# Mutations in a minibinder against a DUF371 domain-containing protein

The target is a DUF371 domain-containing protein from a Candidatus Woesearchaeota archaeon.

Target sequence: MDKTKHKIQFIAHGHENLLATHPRTFEFTKDKHLTKQGDCIIGVSATFDIDEIKKLGLKDNQKILIEISCNEKSDEITAYYNVGFTNNHEMVIRITDYKDQRTFAVKADKSSLEINRELVEMMKDDKNKIDVLIEKSYL

Starting binder sequence: QKEPKSPKEFIEQEEKFLKIMDKLYKEYKELMNKGELKKAQKLAEKYAKMVEKAKKEYPAQAEVLNLLEHFVMAFEDEVNRLLRHQ

The two are predicted to dock like this:
Amino acid sequence: MDKTKHKIQFIAHGHENLLATHPRTFEFTKDKHLTKQGDCIIGVSATFDIDEIKKLGLKDNQKILIEISCNEKSDEITAYYNVGFTNNHEMVIRITDYKDQRTFAVKADKSSLEINRELVEMMKDDKNKIDVLIEKSYL
Amino acid sequence: QKEPKSPKEFIEQEEKFLKIMDKLYKEYKELMNKGELKKAQKLAEKYAKMVEKAKKEYPAQAEVLNLLEHFVMAFEDEVNRLLRHQ
Repeated sequence: MDKTKHKIQFIAHGHENLLATHPRTFEFTKDKHLTKQGDCIIGVSATFDIDEIKKLGLKDNQKILIEISCNEKSDEITAYYNVGFTNNHEMVIRITDYKDQRTFAVKADKSSLEINRELVEMMKDDKNKIDVLIEKSYL
Repeated sequence: QKEPKSPKEFIEQEEKFLKIMDKLYKEYKELMNKGELKKAQKLAEKYAKMVEKAKKEYPAQAEVLNLLEHFVMAFEDEVNRLLRHQ
């Protein structure tokens, strides 16, 4: 087994109230509940784990690629890792460079509004599993 | 396009954005103190759009505009989270 992990993998679930229309962020949450006012949420009941993320040893501002797929639809987002990310309940990705403890990555090339709408449509079904893969981007 | 022609003009532009930041802070806090969450959300959205436009028009003011943007992002996060839990 490779002694270094190169990837973060987790799942989230769809929700009927998932809109993905926020112009500045997108977010994965461990909450099961979602109302349409949570328009930055693109996955609920997420299974990411802060301890596993920290074991990857990503450096601050490491360029990363976030791959999201659901029911054969997918999208990719580039962003820059925030070493200050410590929240084990909400994972926020931002277009701006604003960082807090909920902020996983900044300077993203897409907000929830800009994520592929065919993918978002699949995410509106709570029976659908959302697969998330995050890896270092060397380009 | 709005490049300052002198150090004096640079400072004048910076001071205008600092005054805008102060106005945002006061208005947001007043609305939040009154429990006017929807109005506070609209205010944060208005400033988010304004700062996005200003960053393109005033590249020389990137530092103060970035600071203003951080205030807007923090305020937007706060009010959106409160509204989400209603």

All structures and outcomes below are computed predictions, and none has been tested experimentally.

## The faces of binder helices 2 and 3

It would seem that A48→Q/A74→W/R81→D leaves predicted affinity far below that of the starting design, the first incumbent. Originally, A48 in helix 2 rests against target R24, while in helix 3, A74 meets target Y98 and R81 forms a salt bridge with target E90. The variant has no reliable pose. Larger side chains may crowd the alanine sites, and aspartate could repel E90.

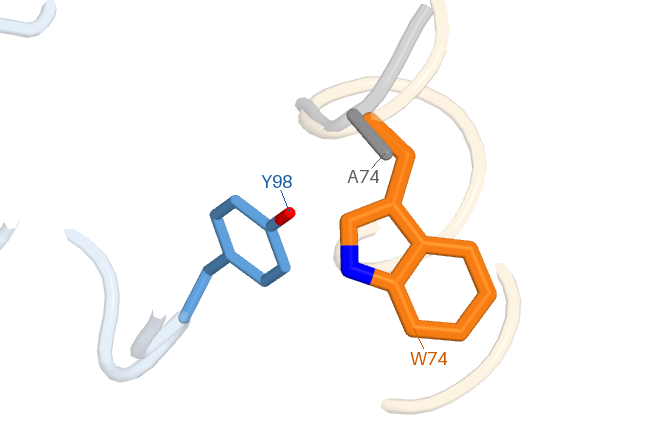
Binder A74→W beside target Y98, overlaid on the earlier pose, with the old side chain gray, the new one orange and the target blue. Here and below, any dashes link polar atoms that lie close in one sampled model; the text goes by what most predictions agree on, which may be fewer bonds.

Within helix 3, E76→A/D77→E strongly disfavors predicted binding. In the incumbent, E76 pairs with target R24, and D77 with target R94 and R102. One mutation removes a charge and the other extends a charge's reach. Either could upset the pairing, but no dependable pose emerges to show how.

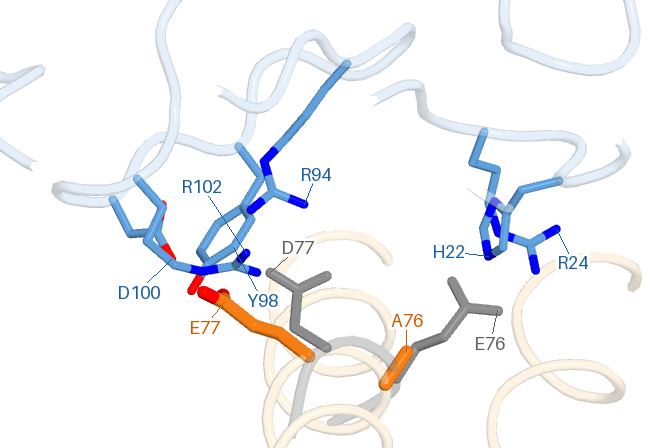
Binder E76→A/D77→E overlaid on the earlier pose, near target R24, R94 and R102.

Owing to K38→R/A74→Y/N80→H, the modelled complex weakens. Binder H80 hydrogen-bonds to target D39 and the Q37 backbone and lies against G38 and C40, whereas N80 only grazed target H22. However, R38 loses the lysine's hydrogen bond to target Q37, Y74 hardly reaches target Y98, and binder R81 parts from target E90. The new contacts apparently do not offset the other changes.

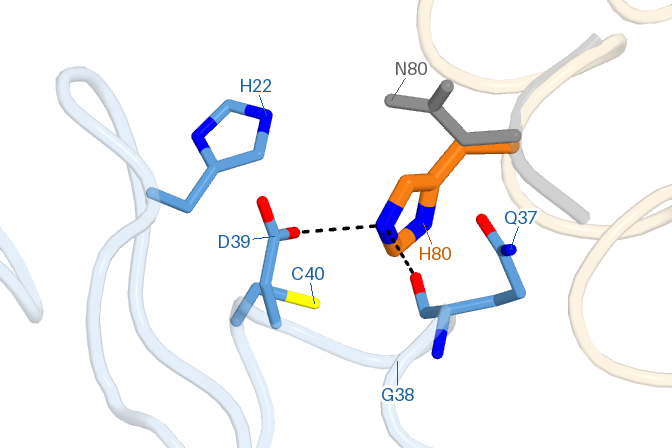
Binder N80→H with target H22, Q37, G38, D39 and C40.

With N33→K/M73→A, binding is expected to decrease relative to the incumbent. Position 33, in helix 1, has no lasting target contact in either form. M73, in helix 3, spans target R24, T96 and Y98, but alanine reaches only Y98, and the salt bridge from binder E45 to target R24 also disappears. The shortened side chain at 73 is the likelier cause.

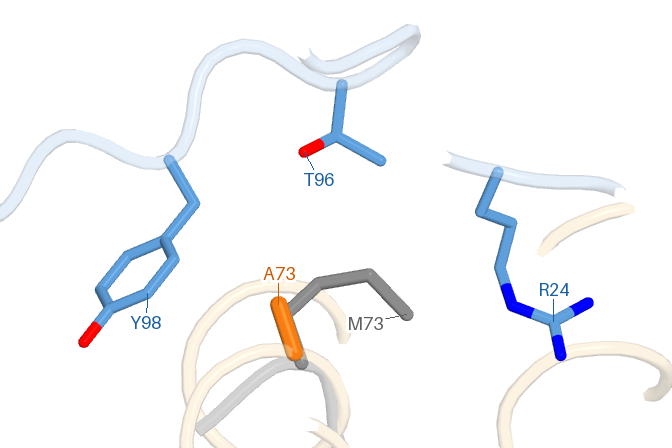
Binder M73→A with target R24, T96 and Y98.

## Around target R24 and the R94–R102 stretch

On this prediction, E45→L/H70→V would make binding much weaker. E45, in helix 2, pairs with target R24, while H70, in helix 3, hydrogen-bonds to target D97 and leans on Y98. Neither hydrophobic replacement can supply those polar interactions, which may be why the variant cannot be placed with confidence.

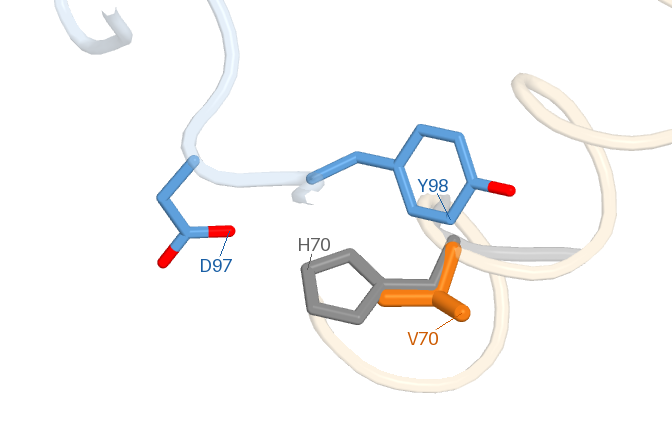
Binder H70→V overlaid on the earlier pose, beside target D97 and Y98.

Set against the incumbent, E76→Q/L83→Y is predicted to bind far worse. Glutamine keeps the size of E76 but lacks the charge that pairs with target R24. Tyrosine adds bulk near the end of helix 3, where L83 only brushes target Q37. The pose is uncertain, although a second setback on neutralizing position 76 suggests that its charge matters.

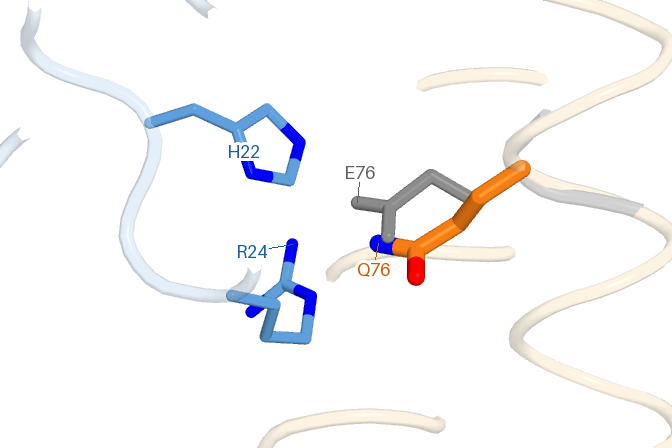
Binder E76→Q overlaid on the earlier pose, near target H22 and R24.

It would seem that E30→K/A60→S leaves computed affinity lower. Position 30 lies in helix 1 and position 60 in a loop, and neither engages the target steadily before or after mutation. The contacts do not explain this result.

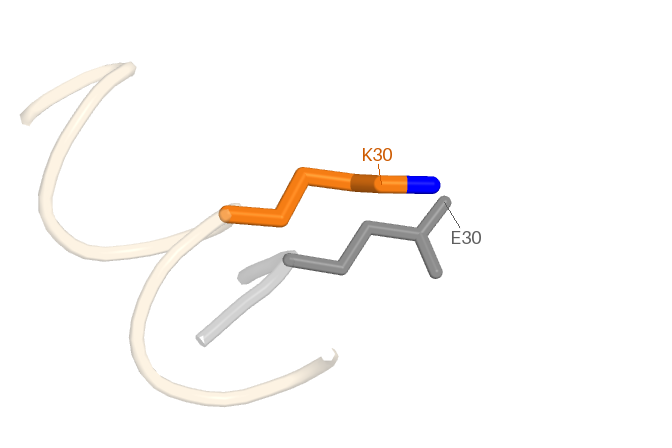
Binder E30→K, with no target residue close enough to draw.

In helix 3, E69→N/M73→V heavily disfavors modelled binding. E69 lies against target T96, close to the like charge of D97. Asparagine removes that potential repulsion but is shorter, and β-branched valine has neither methionine's reach toward target R24, T96 and Y98 nor its helix propensity. These changes may account for the lack of a credible pose.

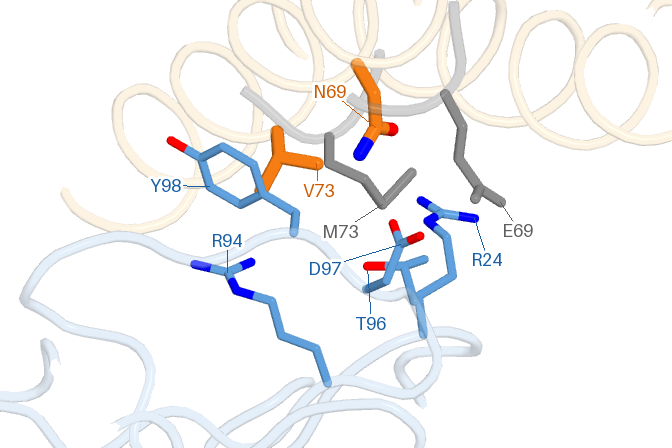
Binder E69→N/M73→V with target R24, R94, T96, D97 and Y98.

Owing to H70→N/L83→T/R84→K, the predicted complex weakens sharply, and its arrangement becomes uncertain. Asparagine lacks the ring that H70 sets against target Y98, and threonine suits a helix less well than leucine. Binder R84 forms salt bridges with both target E27 and E90. Lysine keeps the charge but may span those acids less readily than arginine's broad guanidinium group.

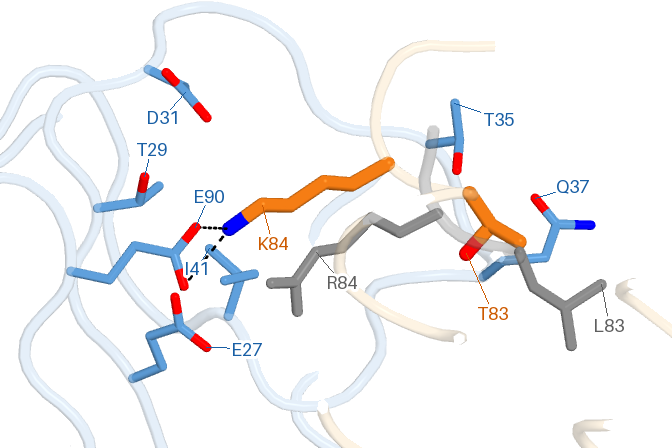
Binder L83→T/R84→K with target E27, T35, Q37 and E90.

For the E45→T/D77→W variant, binding is expected to fall far below the incumbent's. Both mutations remove acids that face target arginines: E45 pairs with R24, and D77 with R94 and R102. Tryptophan also puts a large ring into a charged site, a plausible further reason why no trustworthy pose results.

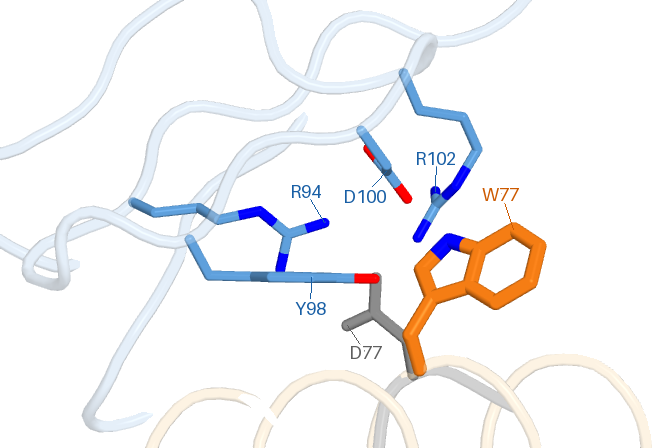
Binder D77→W overlaid on the earlier pose, among target R94, Y98, D100 and R102.

## The middle of helix 3 and its surroundings

On this prediction, Q41→R/M73→E/E76→D would make binding stronger, and the variant becomes the incumbent. In helix 2, Q41 had no stable target contact, whereas R41 hydrogen-bonds to target Q37, including its backbone. E73 still lies against target T96 and Y98, as methionine did, and adds a salt bridge to R94 and a hydrogen bond to T96. Glutamate thus seems to combine useful reach with a tip suited to these polar neighbors.

Binder D76 keeps the salt bridge to target R24 and also hydrogen-bonds to H22. The gain, which belongs to the mutations jointly, comes despite the loss of the bridge between binder R81 and target E90.

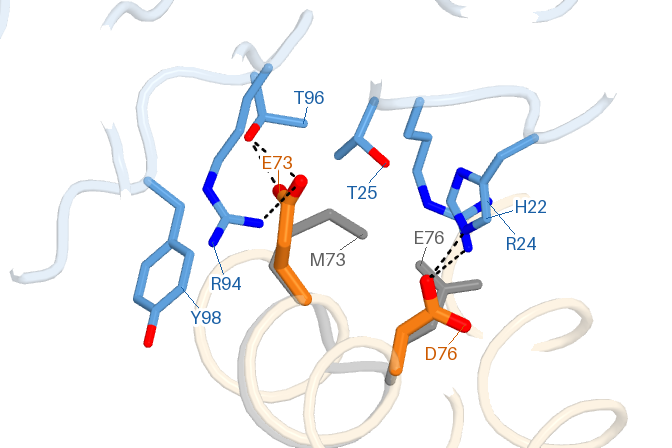
Binder M73→E/E76→D with target H22, R24, R94, T96 and Y98.

Compared with this new incumbent, K16→E/L82→I is predicted to bind better, and both mutations are carried forward. Neither position 16, in helix 1, nor 82, in helix 3, holds a target contact before or after. Elsewhere, binder R84 gains a backbone-to-backbone hydrogen bond with target T35, and binder H85 gains a hydrogen bond to target D31. The end of helix 3 may be seated better, but any such effect is indirect.

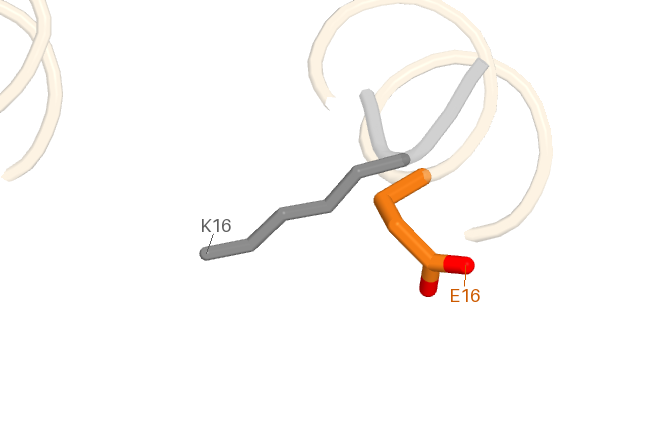
Binder K16→E, with no target residue near enough to show.

It would seem that E73→M/H85→N leaves predicted affinity much lower. Methionine again spans target R24, T96 and Y98 but gives up the polar bonds to R94 and T96. N85 loses the histidine's bond to target D31, and binder R84 gains contact with target Q37 while losing I41 and the backbone-to-backbone bond with T35. Both the middle and the end of helix 3 are disturbed, so the reversion at 73 cannot take all the blame.

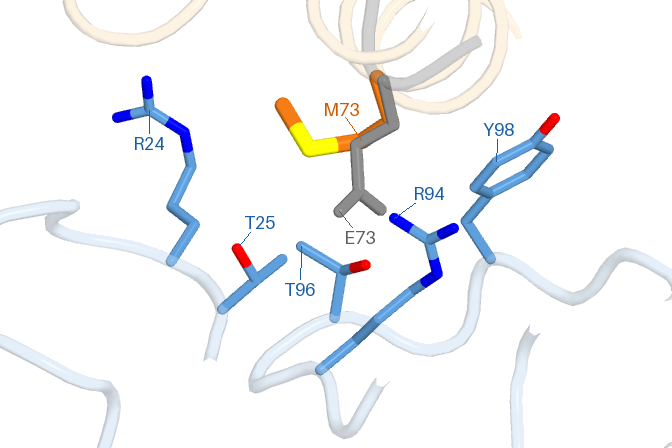
Binder E73→M with target R24, T25, R94, T96 and Y98.

## The end of helix 3 and the other helices

Along the binding face, E69→G/E73→Q/R84→K greatly disfavors predicted binding and leaves the pose unresolved. Glycine removes the side chain resting on target T96 and may loosen the helix. Glutamine cannot form the salt bridge from E73 to target R94, and lysine again replaces the arginine linking target E27 and E90. Any of these could contribute.

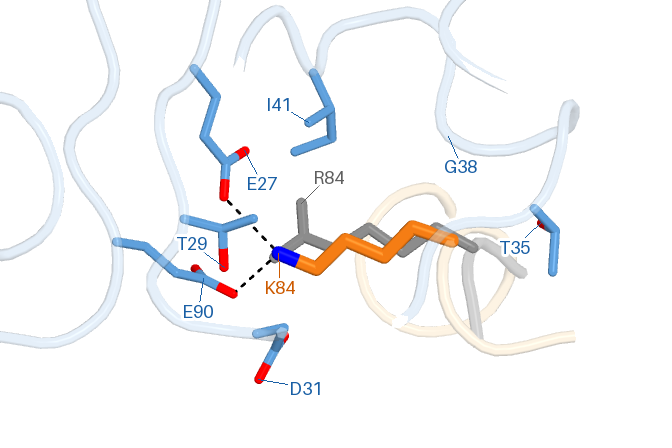
Binder R84→K with target E27, T35, G38, I41 and E90.

Under L18→K/I20→E/K29→S, the modelled complex stays about as strong as before, and the incumbent is retained. These helix 1 positions make no persistent target contact in either design. Binder E73 picks up a salt bridge to target R24, without an evident net benefit.

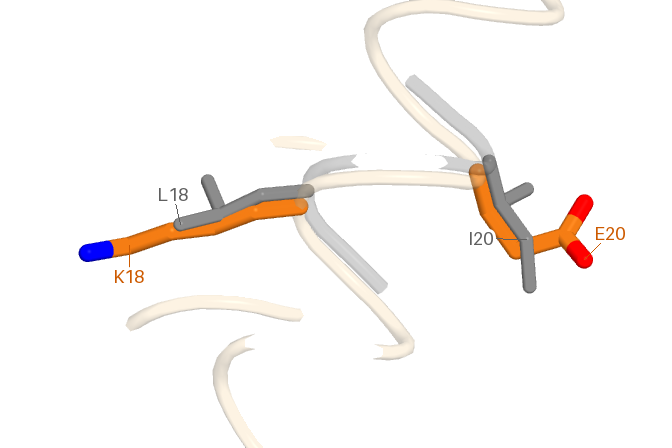
Binder L18→K/I20→E, with no target residue within drawing range.

Once K38→S/A48→S/R84→D is introduced, binding is expected to drop steeply, and no convincing pose is found. In the incumbent, K38 only skims target Q37, and A48 rests on target R24. The most drastic change is at 84, where a short acid replaces the partner of target E27 and E90, probably turning attraction into repulsion.

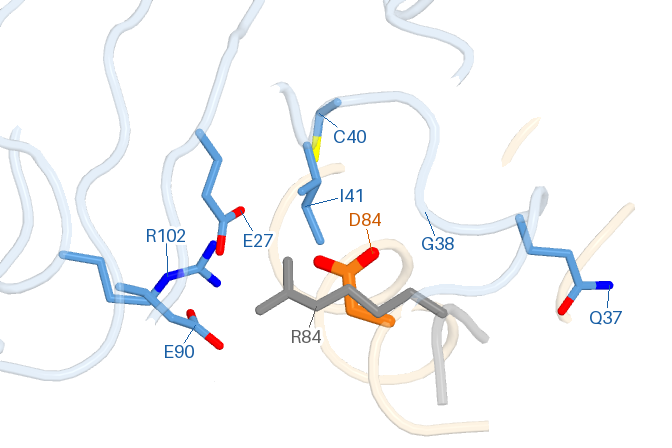
Binder R84→D with target E27, G38, I41, E90 and R102.

On this prediction, E45→Q/D76→E would make binding little different, so the incumbent stands. Q45 loses the salt bridge and keeps only marginal contact with target R24, while E76 preserves the aspartate's bonds to target H22 and R24. In this background, either acid appears to serve at 76 and the charge at 45 seems dispensable, although the two effects could be canceling.

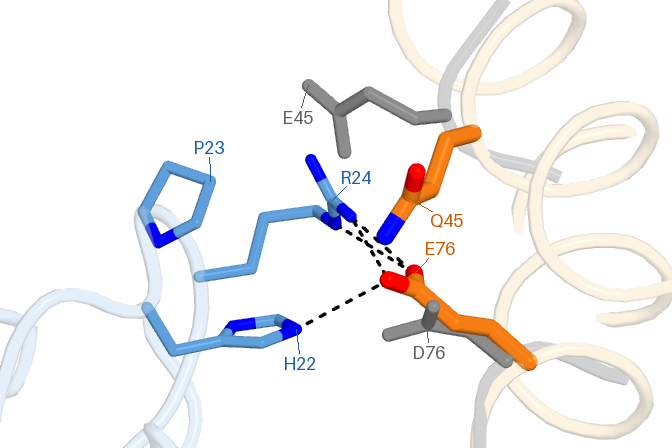
Binder E45→Q/D76→E with target H22, P23 and R24.

Judged against the incumbent, E73→Q/A74→V/R84→E binds far worse in the prediction, with no well-defined pose. The variant removes the charge that pairs with target R94, puts a branched side chain where alanine meets target Y98, and sets an acid opposite target E27 and E90. Charge mismatch is a likely contributor, but the effects cannot be separated.

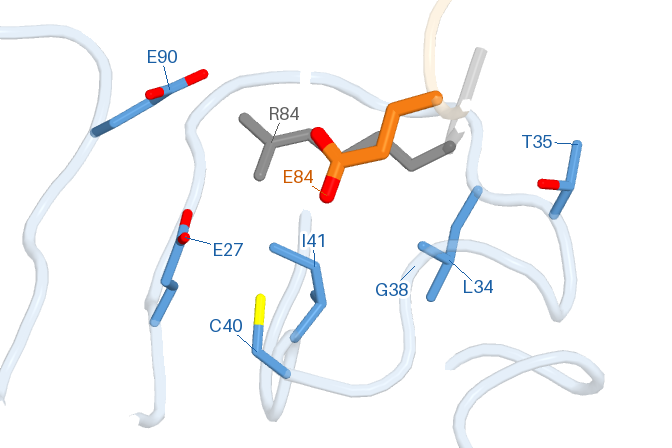
Binder R84→E overlaid on the earlier pose, near target E27, T35, I41 and E90.

## The resulting interface

The best design overall carries K16→E/Q41→R/M73→E/E76→D/L82→I. It is predicted to bind better than the starting design, and its interface is modelled with confidence.

Final binder sequence: QKEPKSPKEFIEQEEEFLKIMDKLYKEYKELMNKGELKKARKLAEKYAKMVEKAKKEYPAQAEVLNLLEHFVEAFDDEVNRILRHQ

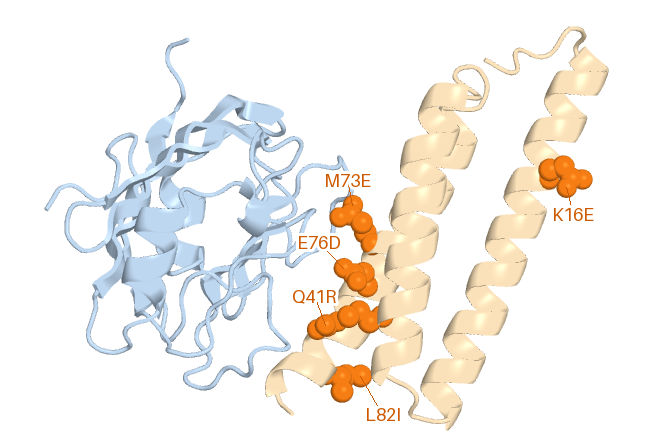
The whole final complex, with the target pale blue, the binder pale orange and side chains that differ from the start as orange spheres.

Because every variant combines mutations, preferences at single positions are inferences. The predictions favor a helix 3 whose charges complement the target's. Acids face the target's arginines: glutamate at binder position 73 for R94, aspartate or glutamate at 76 for R24, and aspartate at 77 for R94 and R102. Arginine at 84 faces target E27 and E90, and every variant replacing it, even with lysine, fares far worse.

Around target T96, D97 and Y98, the favored binder residues are glutamate at 69, histidine at 70 and a small alanine at 74, with N66 also hydrogen-bonding to D97. At the helix end, L83 and R84 engage target T35 through backbone hydrogen bonds, and H85 reaches target D31. Helix 2 contributes R41 for target Q37 and A48 against target R24, while position 45 appears to accept glutamate or glutamine.

The predictions argue against neutralizing positions 73, 76 or 77, shortening 73, enlarging 74, or placing an acid at 84. They also counsel against assuming that residues outside the interface are inert, since mutations there can raise predicted affinity, lower it or leave it about level.